How do you get a small protein to hold on to a surface that is part oil and part water? Our target, a sulfurtransferase from Flavobacteriales, poses that problem. Its site is mostly helical, with methionine, valine, isoleucine and phenylalanine lying among asparagines, glutamates and an arginine. Covering nonpolar surface is generally favorable, but any polar group stripped of water along the way needs a new partner.

Here is the target: MISKKISPNELTDLIHNKSDISIVDIRELYEIENDGKLDSSIHIPMGELVNKLGDIPPAEKIIFHCKSGNRSENILNFLMMNNLYQENYFTLEGGFSAIKKK

And here is our starting design, a minibinder of 91 residues: SAELARRGEELLESAERIDRTDYAPGEEEEPFYRNRERILRVRGLVKAEPDRERTLLARFKAFVLLVVLQEKVRDPAVLAEIAELMRFFAS

A model of the two together, with the target as the first chain:
Amino acid sequence: MISKKISPNELTDLIHNKSDISIVDIRELYEIENDGKLDSSIHIPMGELVNKLGDIPPAEKIIFHCKSGNRSENILNFLMMNNLYQENYFTLEGGFSAIKKK
Amino acid sequence: SAELARRGEELLESAERIDRTDYAPGEEEEPFYRNRERILRVRGLVKAEPDRERTLLARFKAFVLLVVLQEKVRDPAVLAEIAELMRFFAS
Repeated sequence: MISKKISPNELTDLIHNKSDISIVDIRELYEIENDGKLDSSIHIPMGELVNKLGDIPPAEKIIFHCKSGNRSENILNFLMMNNLYQENYFTLEGGFSAIKKK
Repeated sequence: SAELARRGEELLESAERIDRTDYAPGEEEEPFYRNRERILRVRGLVKAEPDRERTLLARFKAFVLLVVLQEKVRDPAVLAEIAELMRFFAS
């Protein structure tokens, strides 16, 4: 199984339209301090995620992102292999960097 | 399992040597130096606890450390070993 992806343009549209989504930033705190954070995102550092899946507000789409996309894709694959994946889990294609590209 | 744990320790030591070019001693990120200790704990938990459900968190912690390490390592042979260990801990 391959995790589902949302493009940066799709995410921007979902935010603008106030769609029913939860955005989970799995970066470390120092990355947020250095690069900033989406105002609408919830910060759960990657190492805490398995213990805090229940803290994520329910939504039609739950979108996990890191800086480049690599960490979030690996984490969702771990969830799939361990029966913790849900069909509404997505990753952000290209990560936070793809949103800040301009 | 003992062999894989030993390979994981060797791999982490190799990555620490390579990654030192990015950090001065004593200024490095706290998680990097503690990753080795966490991998050692996970090896102990995996060895002593055959029930995957009880080791899920331990496997996840090891997997997370390897994901972090994968982003810092450039040596293709070391990257191949990291990928193998990631598959081991994910399953």

Every structure and every effect on binding that follows is a computer prediction, with nothing measured at the bench.

At the start, the binder meets the target mainly through helix 3, with some help from helix 4. A script chooses the mutations, always in the binder, and each mutant is made from the best design so far and compared with it.

## Mutant 1: F60→R

We begin with F60→R, which is predicted to be very harmful. In the middle of helix 3, the binder's F60 rests against the target's M46, G47, V50, I75 and F78. With arginine there, the model finds no convincing way to dock the binder. The likely reason is that this nonpolar patch offers a charged group nothing in exchange for its water. We keep the starting design.

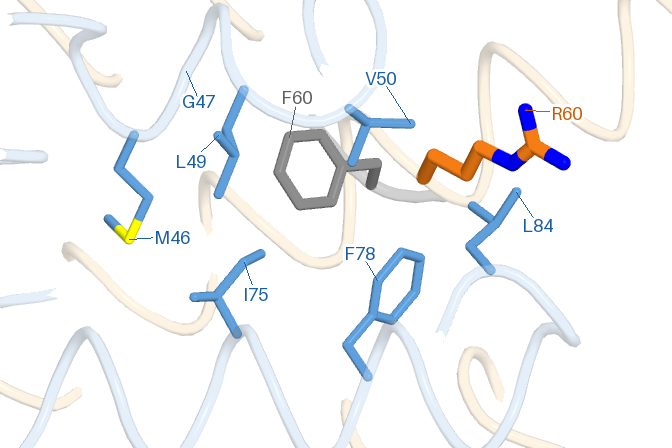
F60→R, with the old side chain in gray, the new one in orange, and target residues including M46, V50, I75 and F78 in blue. Here and below, any dashes link polar atoms that lie close in one sampled model; the text counts only contacts that most of the models share.

## Mutant 2: E29→G

E29→G, in helix 2, is predicted to be harmless, with no real gain either. Neither the glutamate nor the glycine makes lasting contact with the target. Glycine often destabilizes a helix, but no such cost shows here. The mutation is not carried forward.

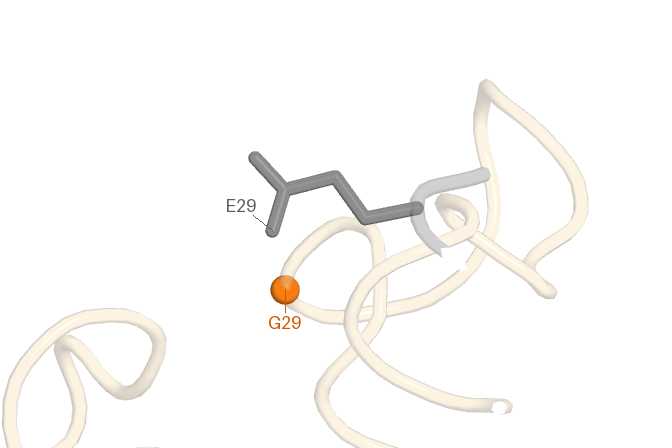
E29→G, with the old binder laid onto the new pose and no target residue near enough to draw.

## Mutant 3: L56→W, V67→E, A90→L

Now take L56→W, V67→E and A90→L together. The prediction is that they are very harmful. The binder's L56 had been lying against the target's V50, F78 and N82, and its V67 against the target's M46, R71 and N74. On helix 4, A90 touched the target's M81 and made a backbone hydrogen bond to N82.

The mutant has no reliable bound structure. Tryptophan and leucine may be too bulky, or glutamate may sit badly beside a methionine, but we cannot separate those possibilities. All are discarded.

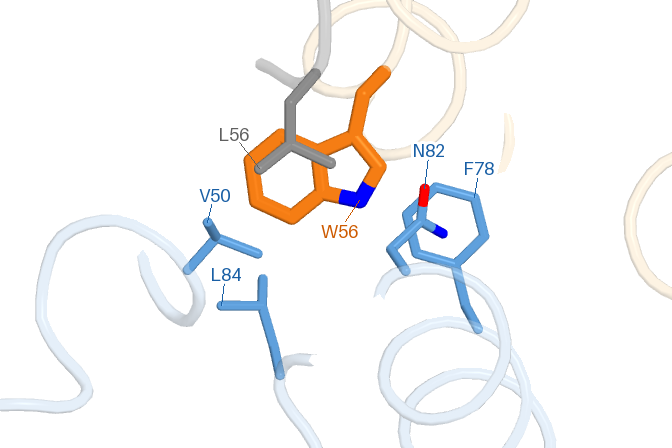
L56→W beside the target's V50, F78, N82 and L84.

## Mutant 4: F63→L, E71→W, M86→T

The combination of F63→L, E71→W and M86→T is predicted to do serious harm. Originally the binder's F63 covers the target's N74, I75 and F78, its E71 forms a salt bridge with the target's R71, and its M86 leans on the target's N74. Afterward, the binder cannot be placed with confidence. We have shrunk two packing side chains and removed a charge pair, and any of those could be responsible. The starting design stays.

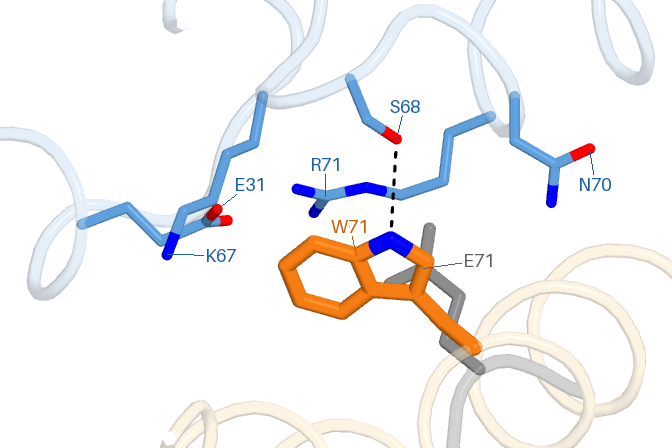
E71→W with the target's E31, S68, N70 and R71.

## Mutant 5: E29→M, F60→I, F89→L

Next come E29→M, F60→I and F89→L, and this set is predicted to be very helpful. The binder's M29 has no stable contact with the target, just as before. Its I60 keeps the target's V50, I75 and F78 but no longer reaches M46 or G47. On helix 4, L89 only grazes the target's F78, as the phenylalanine did.

Elsewhere, R20 on binder helix 1 now meets the target's Y30, while the binder's E16 and D19 approach like charges, the target's E28 and E31. Helix 3 also gives up some packing. These contacts do not readily explain so large a gain, and we cannot credit a single mutation. All three are carried forward in the best design so far.

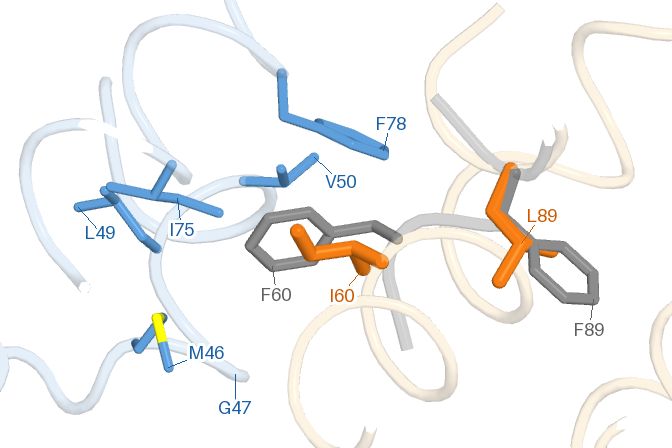
F60→I and F89→L, shown with target residues including M46, V50, I75 and F78.

## Mutant 6: D19→Y, L89→Y, A90→L

On that background, D19→Y, L89→Y and A90→L are predicted to be very harmful. The binder's D19 had been packing and hydrogen bonding with the target's Y30. Its L89 brushed the target's F78, and its A90 sat against that ring with a backbone hydrogen bond to the target's N82. No trustworthy complex emerges for the mutant. Every replacement is larger, so crowding is plausible, though we cannot say where. We keep none of them.

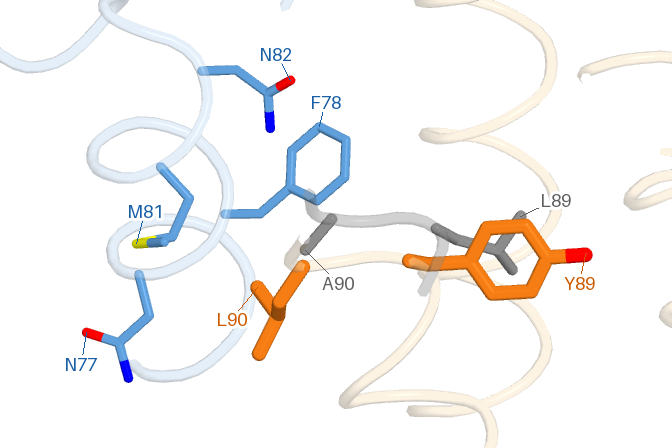
A90→L and L89→Y near the target's N77, F78, M81 and N82.

## Mutant 7: L56→F, V67→T, L89→M

What about L56→F, V67→T and L89→M? They are predicted to be very harmful, although the local contacts hardly change. The binder's F56 retains the target's V50, F78 and N82 and adds L84. Its T67 still meets the target's R71 and N74, and its M89 still only skims the target's F78.

Farther away, the binder's D19 loses a hydrogen bond to the target's Y30, and its L57 leaves the target's N51. The binder may have shifted a little, but the contacts leave the size of the penalty unexplained. This mutant is dropped.

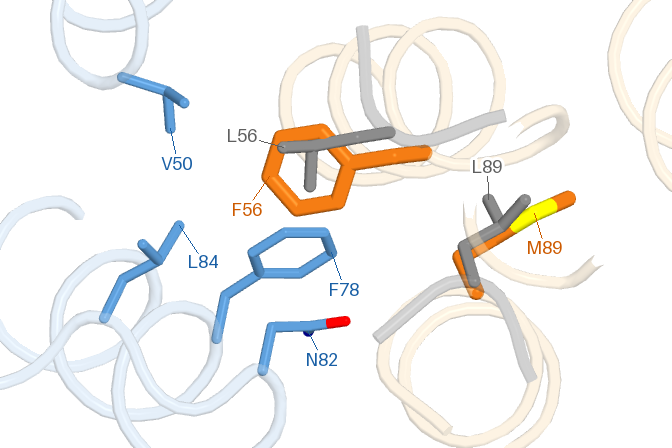
L56→F and L89→M with the target's V50, F78, N82 and L84.

## Mutant 8: R20→L

R20→L, on helix 1, is predicted to be harmful. The arginine lay against the target's Y30, whereas leucine finds no steady partner. Next door, the binder's D19 also loses its packing and a hydrogen bond with that tyrosine. Arginine's length and flat tip suit an aromatic ring, and a shorter side chain probably cannot stand in for it. We keep R20.

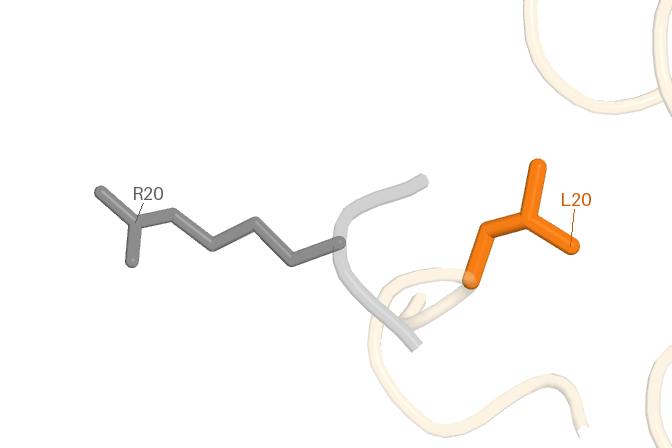
R20→L, with the old binder superimposed on the new pose and no target residue close enough to show.

## Mutant 9: E71→Q

For E71→Q, the predicted effect is very harmful. In the best design so far, the binder's E71 hydrogen bonds to the target's N70. Glutamine has nearly the same shape and can also form hydrogen bonds, yet the docking becomes uncertain. That suggests the negative charge matters, perhaps because the target's positive R71 is close by. The glutamate stays.

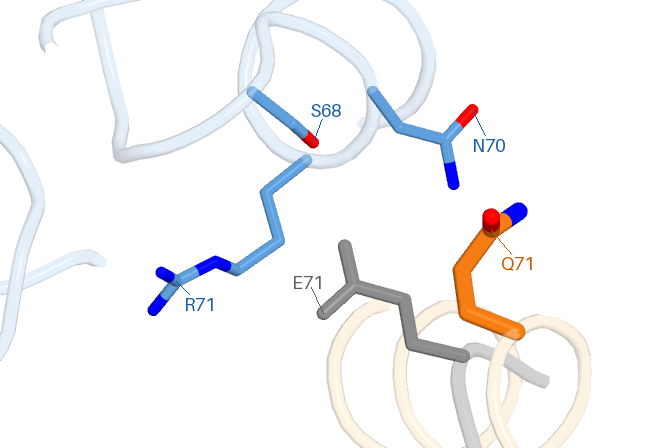
E71→Q beside the target's S68, N70 and R71.

## Mutant 10: V64→L

V64→L adds one carbon on helix 3 and is predicted to be harmful. Valine touches the target's M46, and leucine touches both M46 and R71. Meanwhile, the binder's D19 stops packing against the target's Y30. The extra bulk may nudge the partners out of register, so reaching another residue need not mean a better fit. We stay with valine.

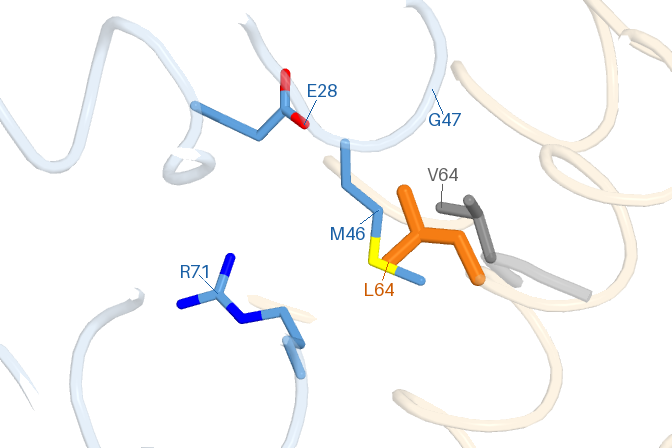
V64→L among the target's E28, M46, G47 and R71.

## Mutant 11: R20→D

Reversing a charge with R20→D is predicted to be harmful. Aspartate loses the arginine's contact with the target's Y30 and makes no stable one of its own. You might suspect repulsion from the target's E28 and E31, but neutral leucine also did worse here. The simpler inference is that both miss the tyrosine. R20 remains.

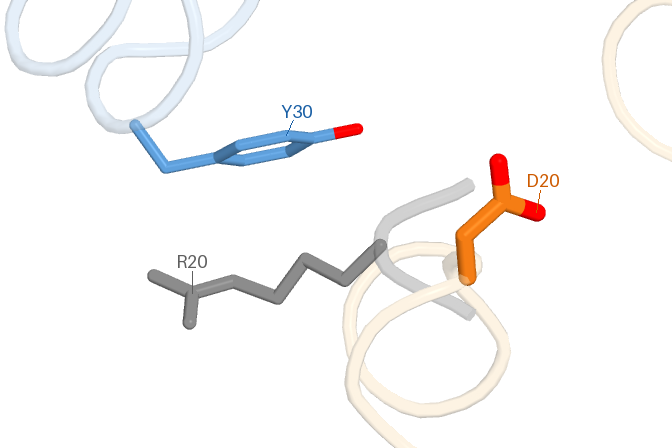
R20→D and the target's Y30.

## Mutant 12: D19→S

D19→S comes out as harmless in the prediction, about level with the best design so far. Serine preserves the aspartate's backbone and side-chain hydrogen bonds to the target's Y30. It gives up packing on that ring, but also removes a negative charge near the target's E31.

Elsewhere, the binder's E71 gains a salt bridge to the target's R71, its E16 moves away from the target's E28, and its L57 loses the target's N51. Gains and losses may simply cancel, and D19 is retained.

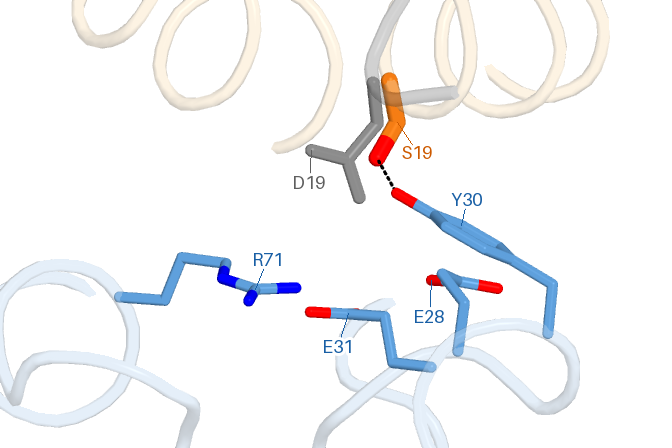
D19→S with the target's E28, Y30, E31 and R71.

## Mutant 13: L57→A, F63→G, A90→K

Together, L57→A, F63→G and A90→K are predicted to be very harmful. The binder's L57 had touched the target's N51, its F63 the target's N74 and F78, and its A90 the target's F78 and N82. Now the model cannot settle on a complex. Glycine removes an aromatic ring and may loosen helix 3, alanine trims away packing surface, and lysine brings bulk and charge. Their shares of the damage are unknown, and none goes forward.

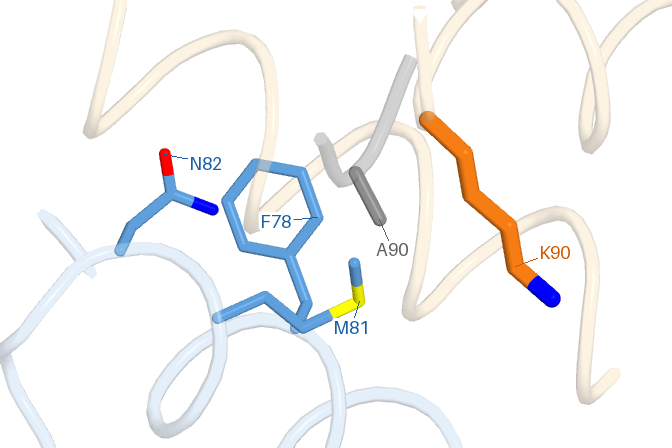
A90→K, with the mutant laid onto the earlier design's pose beside the target's F78, M81 and N82.

## Mutant 14: L57→M, V67→A, A90→L

With L57→M, V67→A and A90→L, we get a mutant predicted to be very harmful. The original side chains met the target at N51, at R71 and N74, and at F78, respectively, and there is no dependable structure to show what replaces those contacts. Every mutant that has enlarged the binder's A90 has fared badly, but always with other mutations present, so that position is only a suspect. We set this one aside.

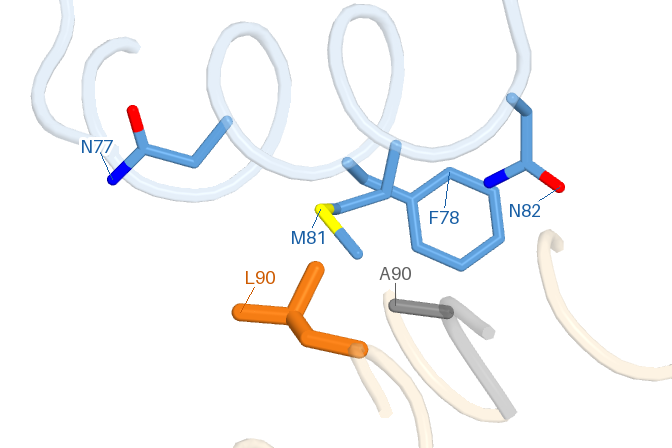
A90→L near the target's N77, F78, M81 and N82.

## Mutant 15: I60→F

I60→F restores the starting residue and is predicted to be helpful. Isoleucine covers the target's V50, I75 and F78, and the phenylalanine ring extends that coverage to M46 and G47. The binder's L56 also picks up the target's L84, and its F63 regains the target's I75. Fuller packing appears to outweigh a new approach of the binder's D19 to the target's like-charged E28.

So a helpful set of mutations, like mutant 5, can include one that is better undone. This becomes the best design so far.

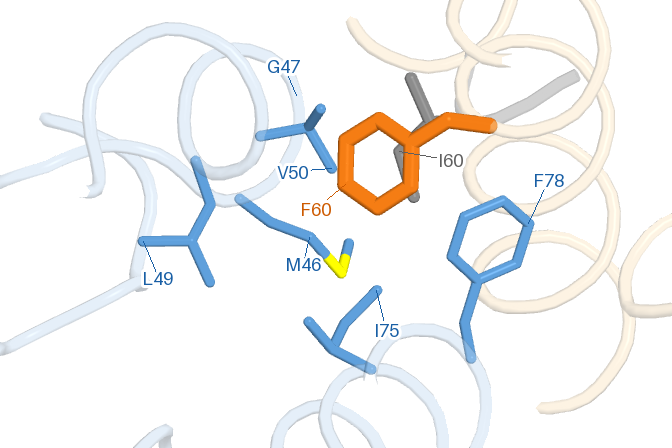
I60→F with target residues including M46, G47, V50, I75 and F78.

## Mutant 16: F60→E

F60→E is predicted to be very harmful. Glutamate still touches the target's V50 and F78, and even hydrogen bonds to the backbone of V50, but it loses M46, G47 and I75. The binder's L12 also leaves the target's G47, and its Q70 loses a hydrogen bond to the target's N74. Charges of both signs have now fared badly here, which points to a need for nonpolar surface. We keep F60.

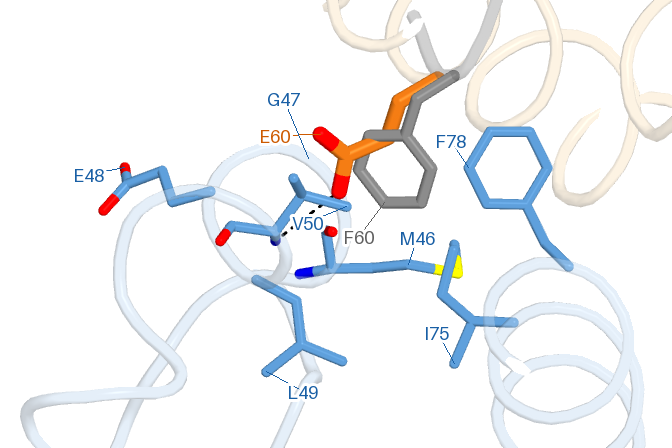
F60→E among target residues including M46, G47, V50, I75 and F78.

## What this target wants

The best design overall is mutant 15: SAELARRGEELLESAERIDRTDYAPGEEMEPFYRNRERILRVRGLVKAEPDRERTLLARFKAFVLLVVLQEKVRDPAVLAEIAELMRFLAS

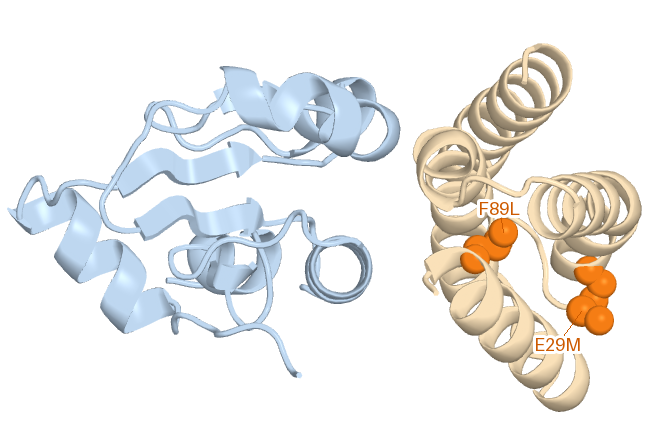
The whole final complex, with the target in pale blue, the binder in pale orange, and the side chains changed by E29→M and F89→L as orange spheres.

This design has a confidently modelled interface and is predicted to be far better than the start, yet it differs only by E29→M and F89→L. One has no steady target contact, and the other is at most on the fringe. They may act through the binder's own packing, but the contacts do not tell us, and neither was tried alone.

The predictions favor a nonpolar center on binder helix 3. F60 spans the target's M46, G47, V50, I75 and F78, where an aromatic ring does better than isoleucine and far better than a charge. The binder's L56, F63, V64 and V67 surround it, with valine preferred to leucine at position 64.

Around that center, they favor matched polar partners. The binder's E71 supplies a negative charge to the target's N70 and R71, while its R59 and Q70 hydrogen bond to the target's N82 and N74. The target's Y30 is best served by a long arginine at binder position 20, alongside a small hydrogen-bonding residue at 19, either aspartate or serine.

On this computed evidence, avoid putting charge at binder position 60, neutralizing 71, shortening 20 or enlarging 64. More tentatively, keep position 90 small, where the binder's backbone meets the target's N82.